Client: The target is a bacterial sensory rhodopsin transducer.

Target sequence: MNKEIGAKIWLIPDAYLPEIGDPNLPSHESTCILNVNDKPAKVKFTFYFEDRDPIESKEIIVLPERTWHVRLDKSEEILGVKLERNVPFAIKVESDVKIVVQHSRLDTRQPNLSYMTAIAWNVD

Starting binder: QRYYYRVGGYYFEDYDDFQMAYTEWYERYGDEDDPDKGWVNDDDEEDIENFLEAYEEVMRRKNQ

Predicted starting complex, target first:
């Protein structure tokens, strides 16, 4: 088929932007995308909610042999989609070139901080 | 590392702004079936100008 490394569809069932918490280290989530191929990856997000229809992003490009840790607290300026804090959602990440996707969350609402990361579920 | 924060003689401080500009440039001028259209050519004045135009559009959208 093709000689690309990764997958073209990734699913993140649990996403959530906590309240800002520490303004010097704001709570956020990152969708981390790795493109190890020699072509730009055209990437689109779809956000799924418990109580409303899904929202599709505009496309972004992850450069060849690079990574982009997409801050979801900057989703409006990066993806054209405003994501509300304190609203649970889920993510589908689609790409025309195979990529690898990891998800992370930093929660600074408490002084002890909470950090989690997980590889997304790939379909291919 | 490639010069993703630099196009021609121009430098970009914010990584997200640079990536958004690359997306805009690729949407306008890219062609996945043409190896010469997958990347901004740092030696091609027209490619550089097109990238700068894309960057200005991204910044305009951010500032309304």
């Amino acid at each position: 088929m093709n000689k690309e490394i990764g997958a073209k569809i990734w699913l993140i069932p649990d996403a959530y932007l906590p309240e800002i918490g520490d303004p010097n280290l704001p709570s956020h989530e990152s969708t981390c995308i790795l493109n190890v191929n020699d072509k730009p990856a055209k990437v689109k997000f779809t956000f799924y909610f418990e109580d409303r229809d899904p929202i599709e992003s505009k496309e972004i490009i992850v450069l060849p042999e690079r990574t982009w840790h997409v801050r979801l607290d900057k989703s409006e300026e990066i993806l054209g989609v405003k994501l509300e804090r304190n609203v649970p959602f889920a993510i589908k990440v689609e790409s025309d070139v195979k990529i690898v996707v990891q998800h992370s969350r930093l929660d600074t609402r408490q002084p002890n901080l909470s950090y989690m990361t997980a590889i997304a579920w790939n379909v291919d | 590392q490639r010069y993703y924060y630099r196009v021609g003689g121009y430098y970009f401080e914010d990584y997200d702004d640079f990536q958004m500009a690359y997306t805009e440039w690729y949407e306008r001028y890219g062609d996945e079936d043409d190896p010469d259209k997958g990347w901004v050519n740092d030696d091609d004045e027209e490619d550089i100008e097109n990238f700068l135009e894309a960057y200005e559009e991204v910044m305009r959208r951010k500032n309304q």

Consultant: Every structure and binding effect discussed here is inferred by computation, not observed in an experiment.

Client: What does Glu32His do in the binder?

Consultant: It is computed to be neutral. The starting design has no reliable predicted position on the target, and this loop replacement does not supply one, so there are no contacts to compare. The start remains the working design.

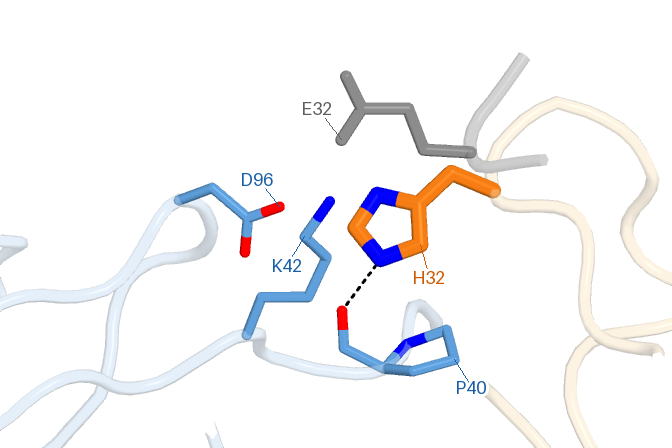
Glu32His near target Pro40, Lys42 and Asp96, with the old side chain in gray, the new one in orange and target residues in blue. In every panel, a dashed line is a polar contact in that particular model; the text follows the consensus of the predictions, so the two can differ.

Client: And Gly38Tyr?

Consultant: This mutant outperforms the start in silico by a wide margin and becomes the working design. The binder now docks in a defined way, with Tyr38 reaching from its loop to rest against target Lys39 and Pro40. Glycine has no side chain, whereas a flat ring can cover a proline and the hydrocarbon stem of a lysine, which probably provides an anchor.

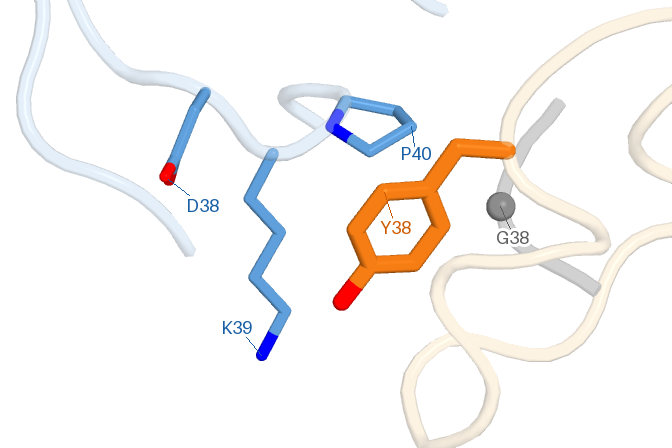
Gly38Tyr with target Asp38, Lys39 and Pro40.

Client: What about Asp16Tyr/Met20His/Tyr38Trp?

Consultant: The combination is computed to be strongly unfavorable and is dropped. No dependable binding mode survives. In the binder's first helix, Asp16 had a hydrogen bond to target Trp68, a salt bridge to Lys74 and contact with Ile78, while Met20 lay against Trp68, Glu77 and Ile78. The mutant removes that charge, puts a polar ring on a largely greasy patch and enlarges the loop anchor. Any of these could be responsible.

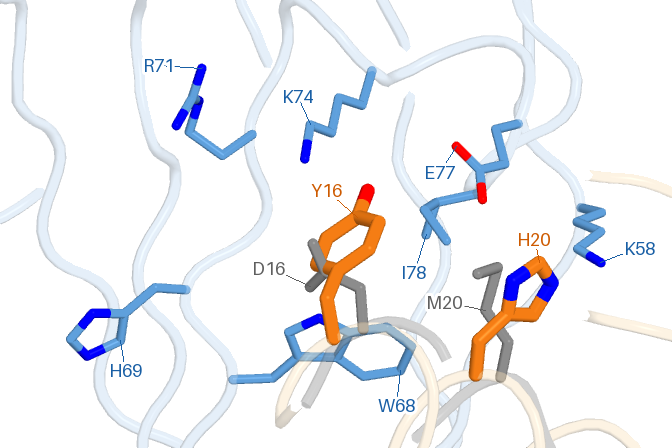
Asp16Tyr and Met20His with target residues including Trp68, Lys74, Glu77 and Ile78.

Client: How does Tyr5Ala/Met20Phe fare?

Consultant: It underperforms in silico and is not kept. Binder position 5, in the first strand, has no lasting target contact either way. Phe20 touches the same residues as methionine, but the contacts shift elsewhere: binder Tyr15 and Phe18 gain some, while Thr23 leaves target Ile60 and Lys62 leaves target Glu77. A rigid ring may fit less well, or losing Tyr5 may weaken the binder's fold.

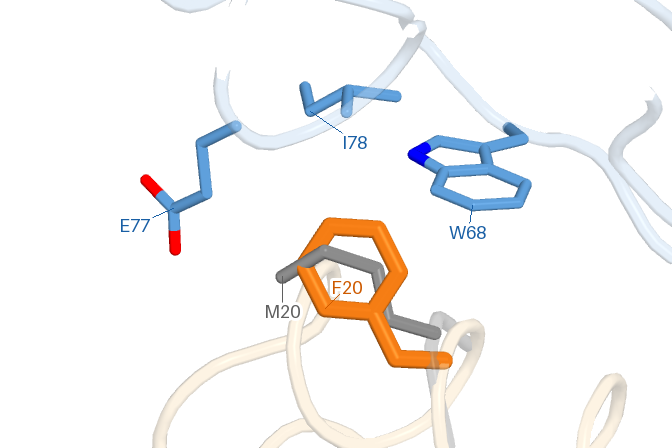
Met20Phe with target Trp68, Glu77 and Ile78.

Client: What happens with Tyr22Phe?

Consultant: It is computed to be unfavorable, so tyrosine stays. Either ring sits on the first helix against target Ile61 and Leu63. The hydroxyl seems to matter, but the contacts do not show why.

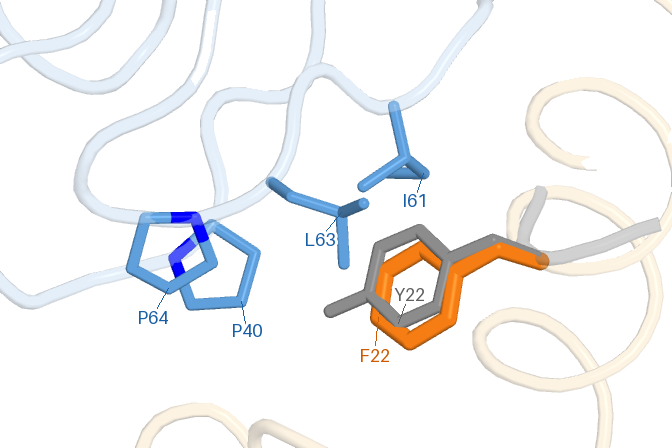
Tyr22Phe with target Pro40, Ile61, Leu63 and Pro64.

Client: And Trp39Tyr?

Consultant: This one underperforms in silico and is set aside. Binder Trp39, in the loop, leans on target Leu63. Tyrosine keeps that contact, reaches Pro64 and hydrogen-bonds to its backbone, although binder Tyr22 loses touch with target Ile61. Added contacts do not guarantee a better prediction.

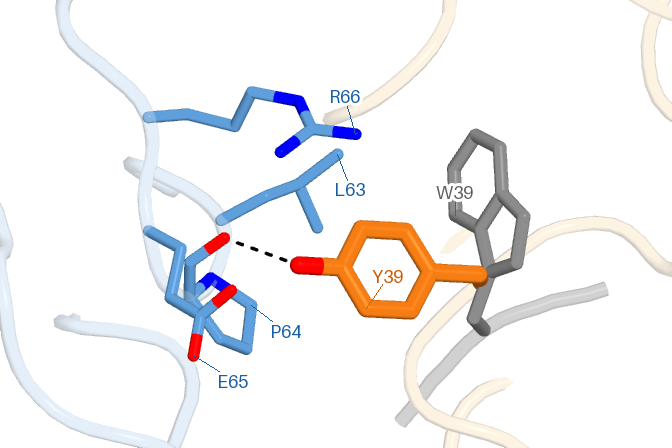
Trp39Tyr with target Leu63, Pro64, Glu65 and Arg66.

Client: What does Met20Ile do?

Consultant: It is computed to make little difference, and methionine is retained. Isoleucine covers the same target Trp68, Glu77 and Ile78, suggesting that another nonpolar chain of similar size will serve. Binder Tyr22 loses target Ile61 here too, so that loss need not be costly.

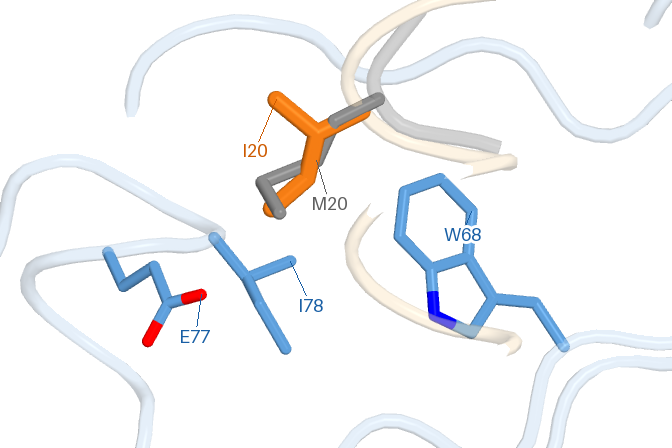
Met20Ile with target Trp68, Glu77 and Ile78.

Client: What about Glu27Leu/Trp39Tyr?

Consultant: The pair outperforms the working design in silico and replaces it. Glu27, on the first helix, only grazed target Glu59, another acid. Leucine instead nestles against target Lys42 and Ile61, while binder Tyr39 touches Pro64 in place of Leu63. Since Trp39Tyr alone was unfavorable, the gain probably comes from Leu27 and its nonpolar packing.

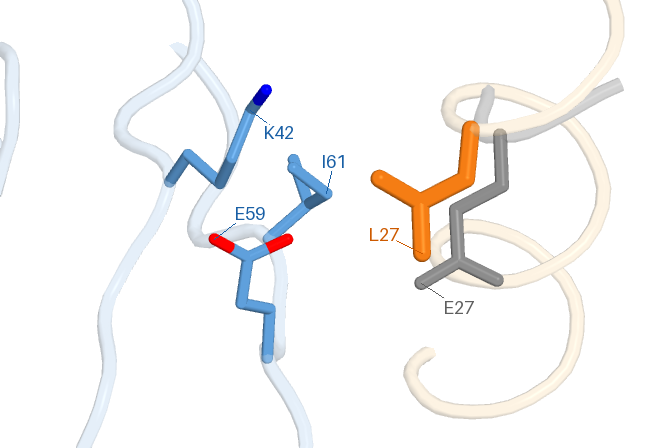
Glu27Leu with target Lys42, Glu59 and Ile61.

Client: How about Asp16Glu/Tyr39Ala?

Consultant: The mutant comes out about level in silico and is not adopted. Glu16 preserves the salt bridge to target Lys74, but loses the Trp68 hydrogen bond and approaches the like-charged Glu77. Ala39 gives up target Pro64. New contacts from binder Tyr5 and Gln19 may compensate, though the ring at 39 appears dispensable in this combination.

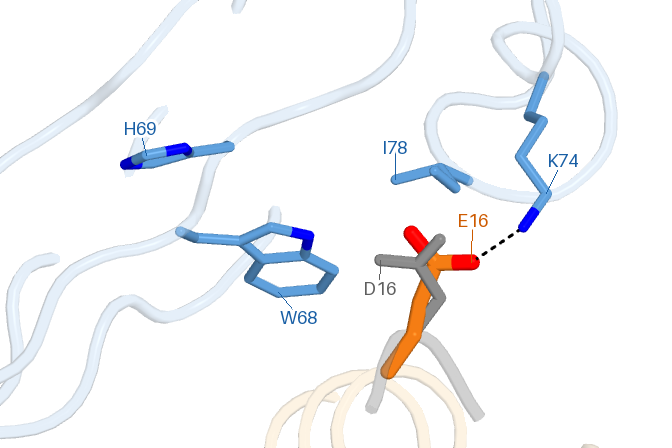
Asp16Glu with target Trp68, His69, Lys74 and Ile78.

Client: And Tyr38Leu?

Consultant: It underperforms badly in silico, so Tyr38 stays. Leucine still meets target Pro40 but no longer Lys39. Being hydrophobic is apparently not enough here, and a broad, flat ring may be needed to span that stretch of target loop.

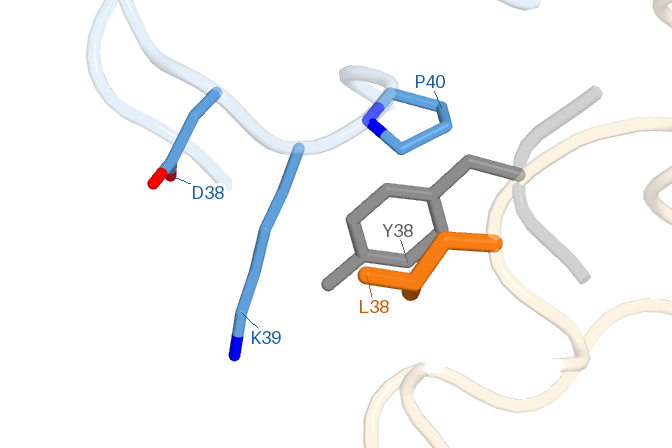
Tyr38Leu with target Asp38, Lys39 and Pro40.

Client: What comes of Leu27Gln?

Consultant: The replacement is computed to be unfavorable and is discarded. Glutamine hydrogen-bonds to the backbone of target Glu59 but abandons the packing against Lys42 and Ile61. Together with the earlier glutamate, this suggests that the spot prefers a nonpolar side chain, even over an uncharged polar one.

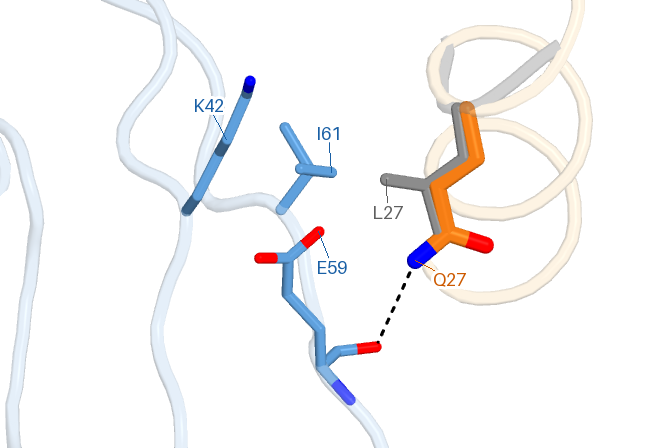
Leu27Gln with target Lys42, Glu59 and Ile61.

Client: What about Gln19Asn/Glu32Pro/Glu45Pro?

Consultant: These are computed to be favorable together, and all enter the working design. Asn19, on the first helix, lies against target Trp68 as glutamine did. Loop residue Glu32 sat near target Asp96, and proline removes that likely repulsion while making a backbone hydrogen bond to target Lys39. Position 45, in the second helix, has no persistent target contact before or after. The prolines may also stiffen the binder, but no single replacement can be credited.

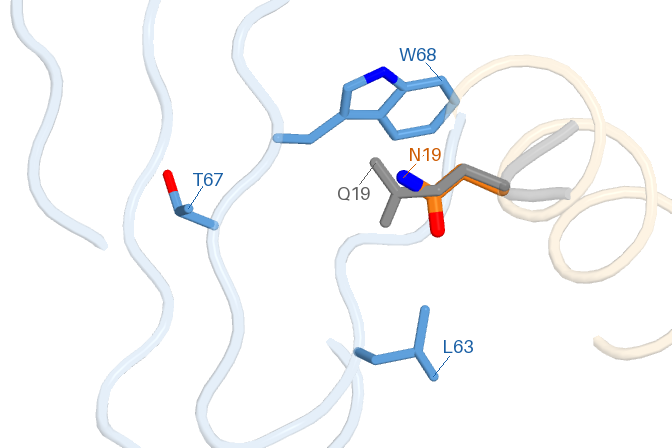
Gln19Asn with target Leu63, Thr67 and Trp68.

Client: And Met20Leu?

Consultant: The effect is computed to be negligible, so the working design stands. Leucine meets target Trp68, Glu77 and Ile78 just as methionine and isoleucine do, again suggesting tolerance for medium-sized aliphatic chains.

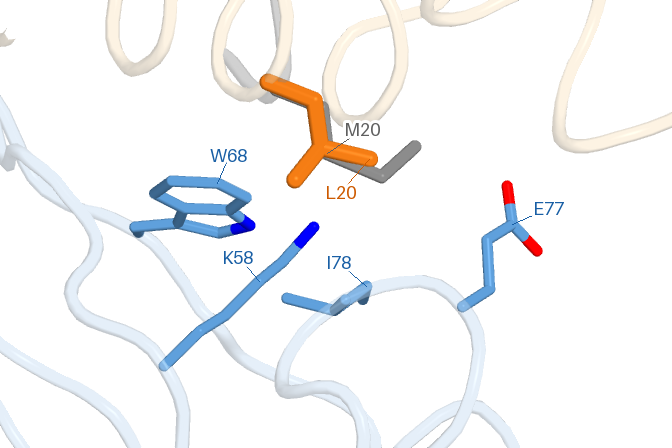
Met20Leu with target Lys58, Trp68, Glu77 and Ile78.

Client: How does Asn19Gln/Tyr39Pro do?

Consultant: It heavily underperforms in silico and is rejected. Gln19 still touches target Trp68, but Pro39 loses target Pro64. Its neighbor, binder Tyr38, slips off target Lys39 and picks up Leu63 and Pro64. Since glutamine at 19 and alanine at 39 were tolerated earlier, proline may be bending the loop and displacing the anchor, although it is not tested alone.

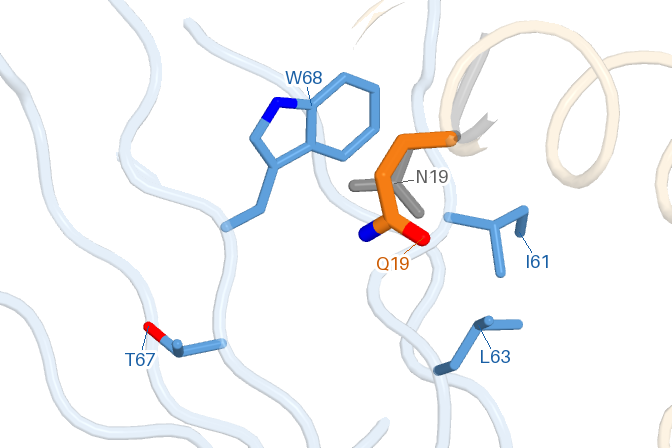
Asn19Gln with target Ile61, Leu63, Thr67 and Trp68.

Client: What does Val40Pro do?

Consultant: This mutant outperforms the working design in silico and takes its place. Neither valine nor proline at this binder loop position keeps contact with the target, but the adjacent Tyr39 moves from target Pro64 to Leu63. The benefit is presumably indirect, perhaps from holding the loop in a useful shape.

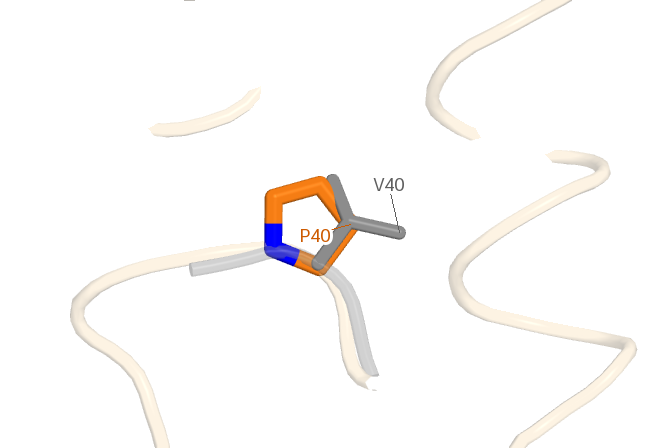
Val40Pro, with no target residue close enough to be drawn.

Client: And Tyr38Phe?

Consultant: It performs about the same in silico, and tyrosine is kept. Phenylalanine also covers target Lys39 and Pro40. Set beside the leucine result, this suggests that the ring matters here and the hydroxyl adds little.

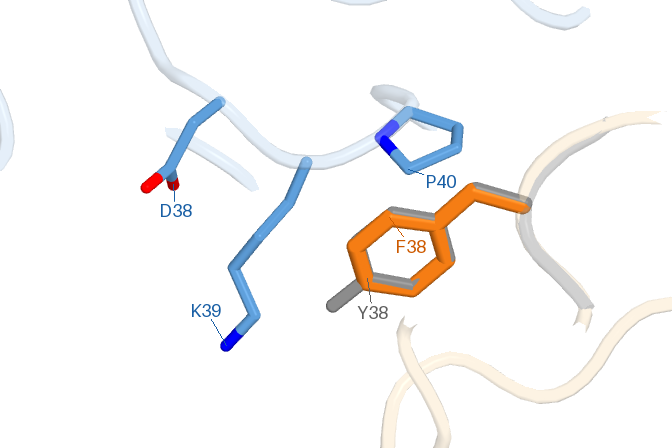
Tyr38Phe with target Asp38, Lys39 and Pro40.

Client: Which design is best overall?

Consultant: The one carrying Gln19Asn/Glu27Leu/Glu32Pro/Gly38Tyr/Trp39Tyr/Val40Pro/Glu45Pro. It far outperforms the start in silico, and its interface is predicted with confidence.

Final binder: QRYYYRVGGYYFEDYDDFNMAYTEWYLRYGDPDDPDKYYPNDDDPEDIENFLEAYEEVMRRKNQ

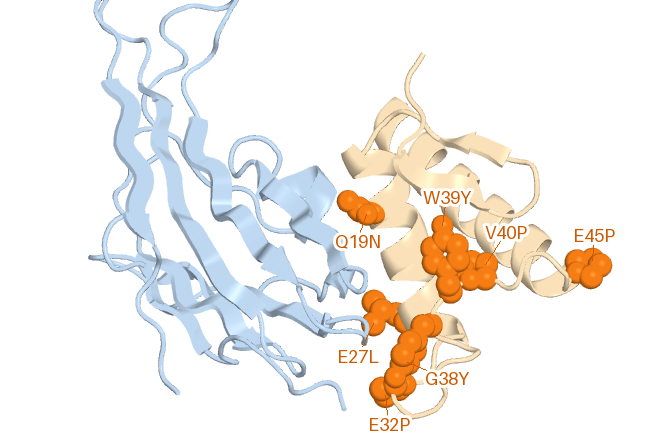
The whole final complex, with the target in pale blue, the binder in pale orange and the side chains that differ from the start as orange spheres.

Client: So what does this target want from a binder?

Consultant: The predictions favor an aromatic loop anchor working with one face of a helix. The anchor is tyrosine or phenylalanine at binder position 38, lying across target Lys39 and Pro40.

At one end of the helix face, binder Tyr15 hydrogen-bonds to the backbone of target Thr67 and Trp68, and Asn19 rests on Trp68. An acid at 16 pairs with target Lys74, and methionine, isoleucine or leucine at 20 covers Trp68 and Ile78. Farther along, binder Tyr22, Thr23, Tyr26 and Leu27 gather around target Ile61, with tyrosine preferred over phenylalanine at 22 and a nonpolar chain favored at 27. Positions 15, 23 and 26 are never varied, so their preferences are unknown.

In the binder's loop, proline is favored at 40, and also at 32 as part of a combined change. The predictions argue against glycine or leucine at 38, glutamate or glutamine at 27 and, less certainly, proline at 39 or rings at 16 and 20.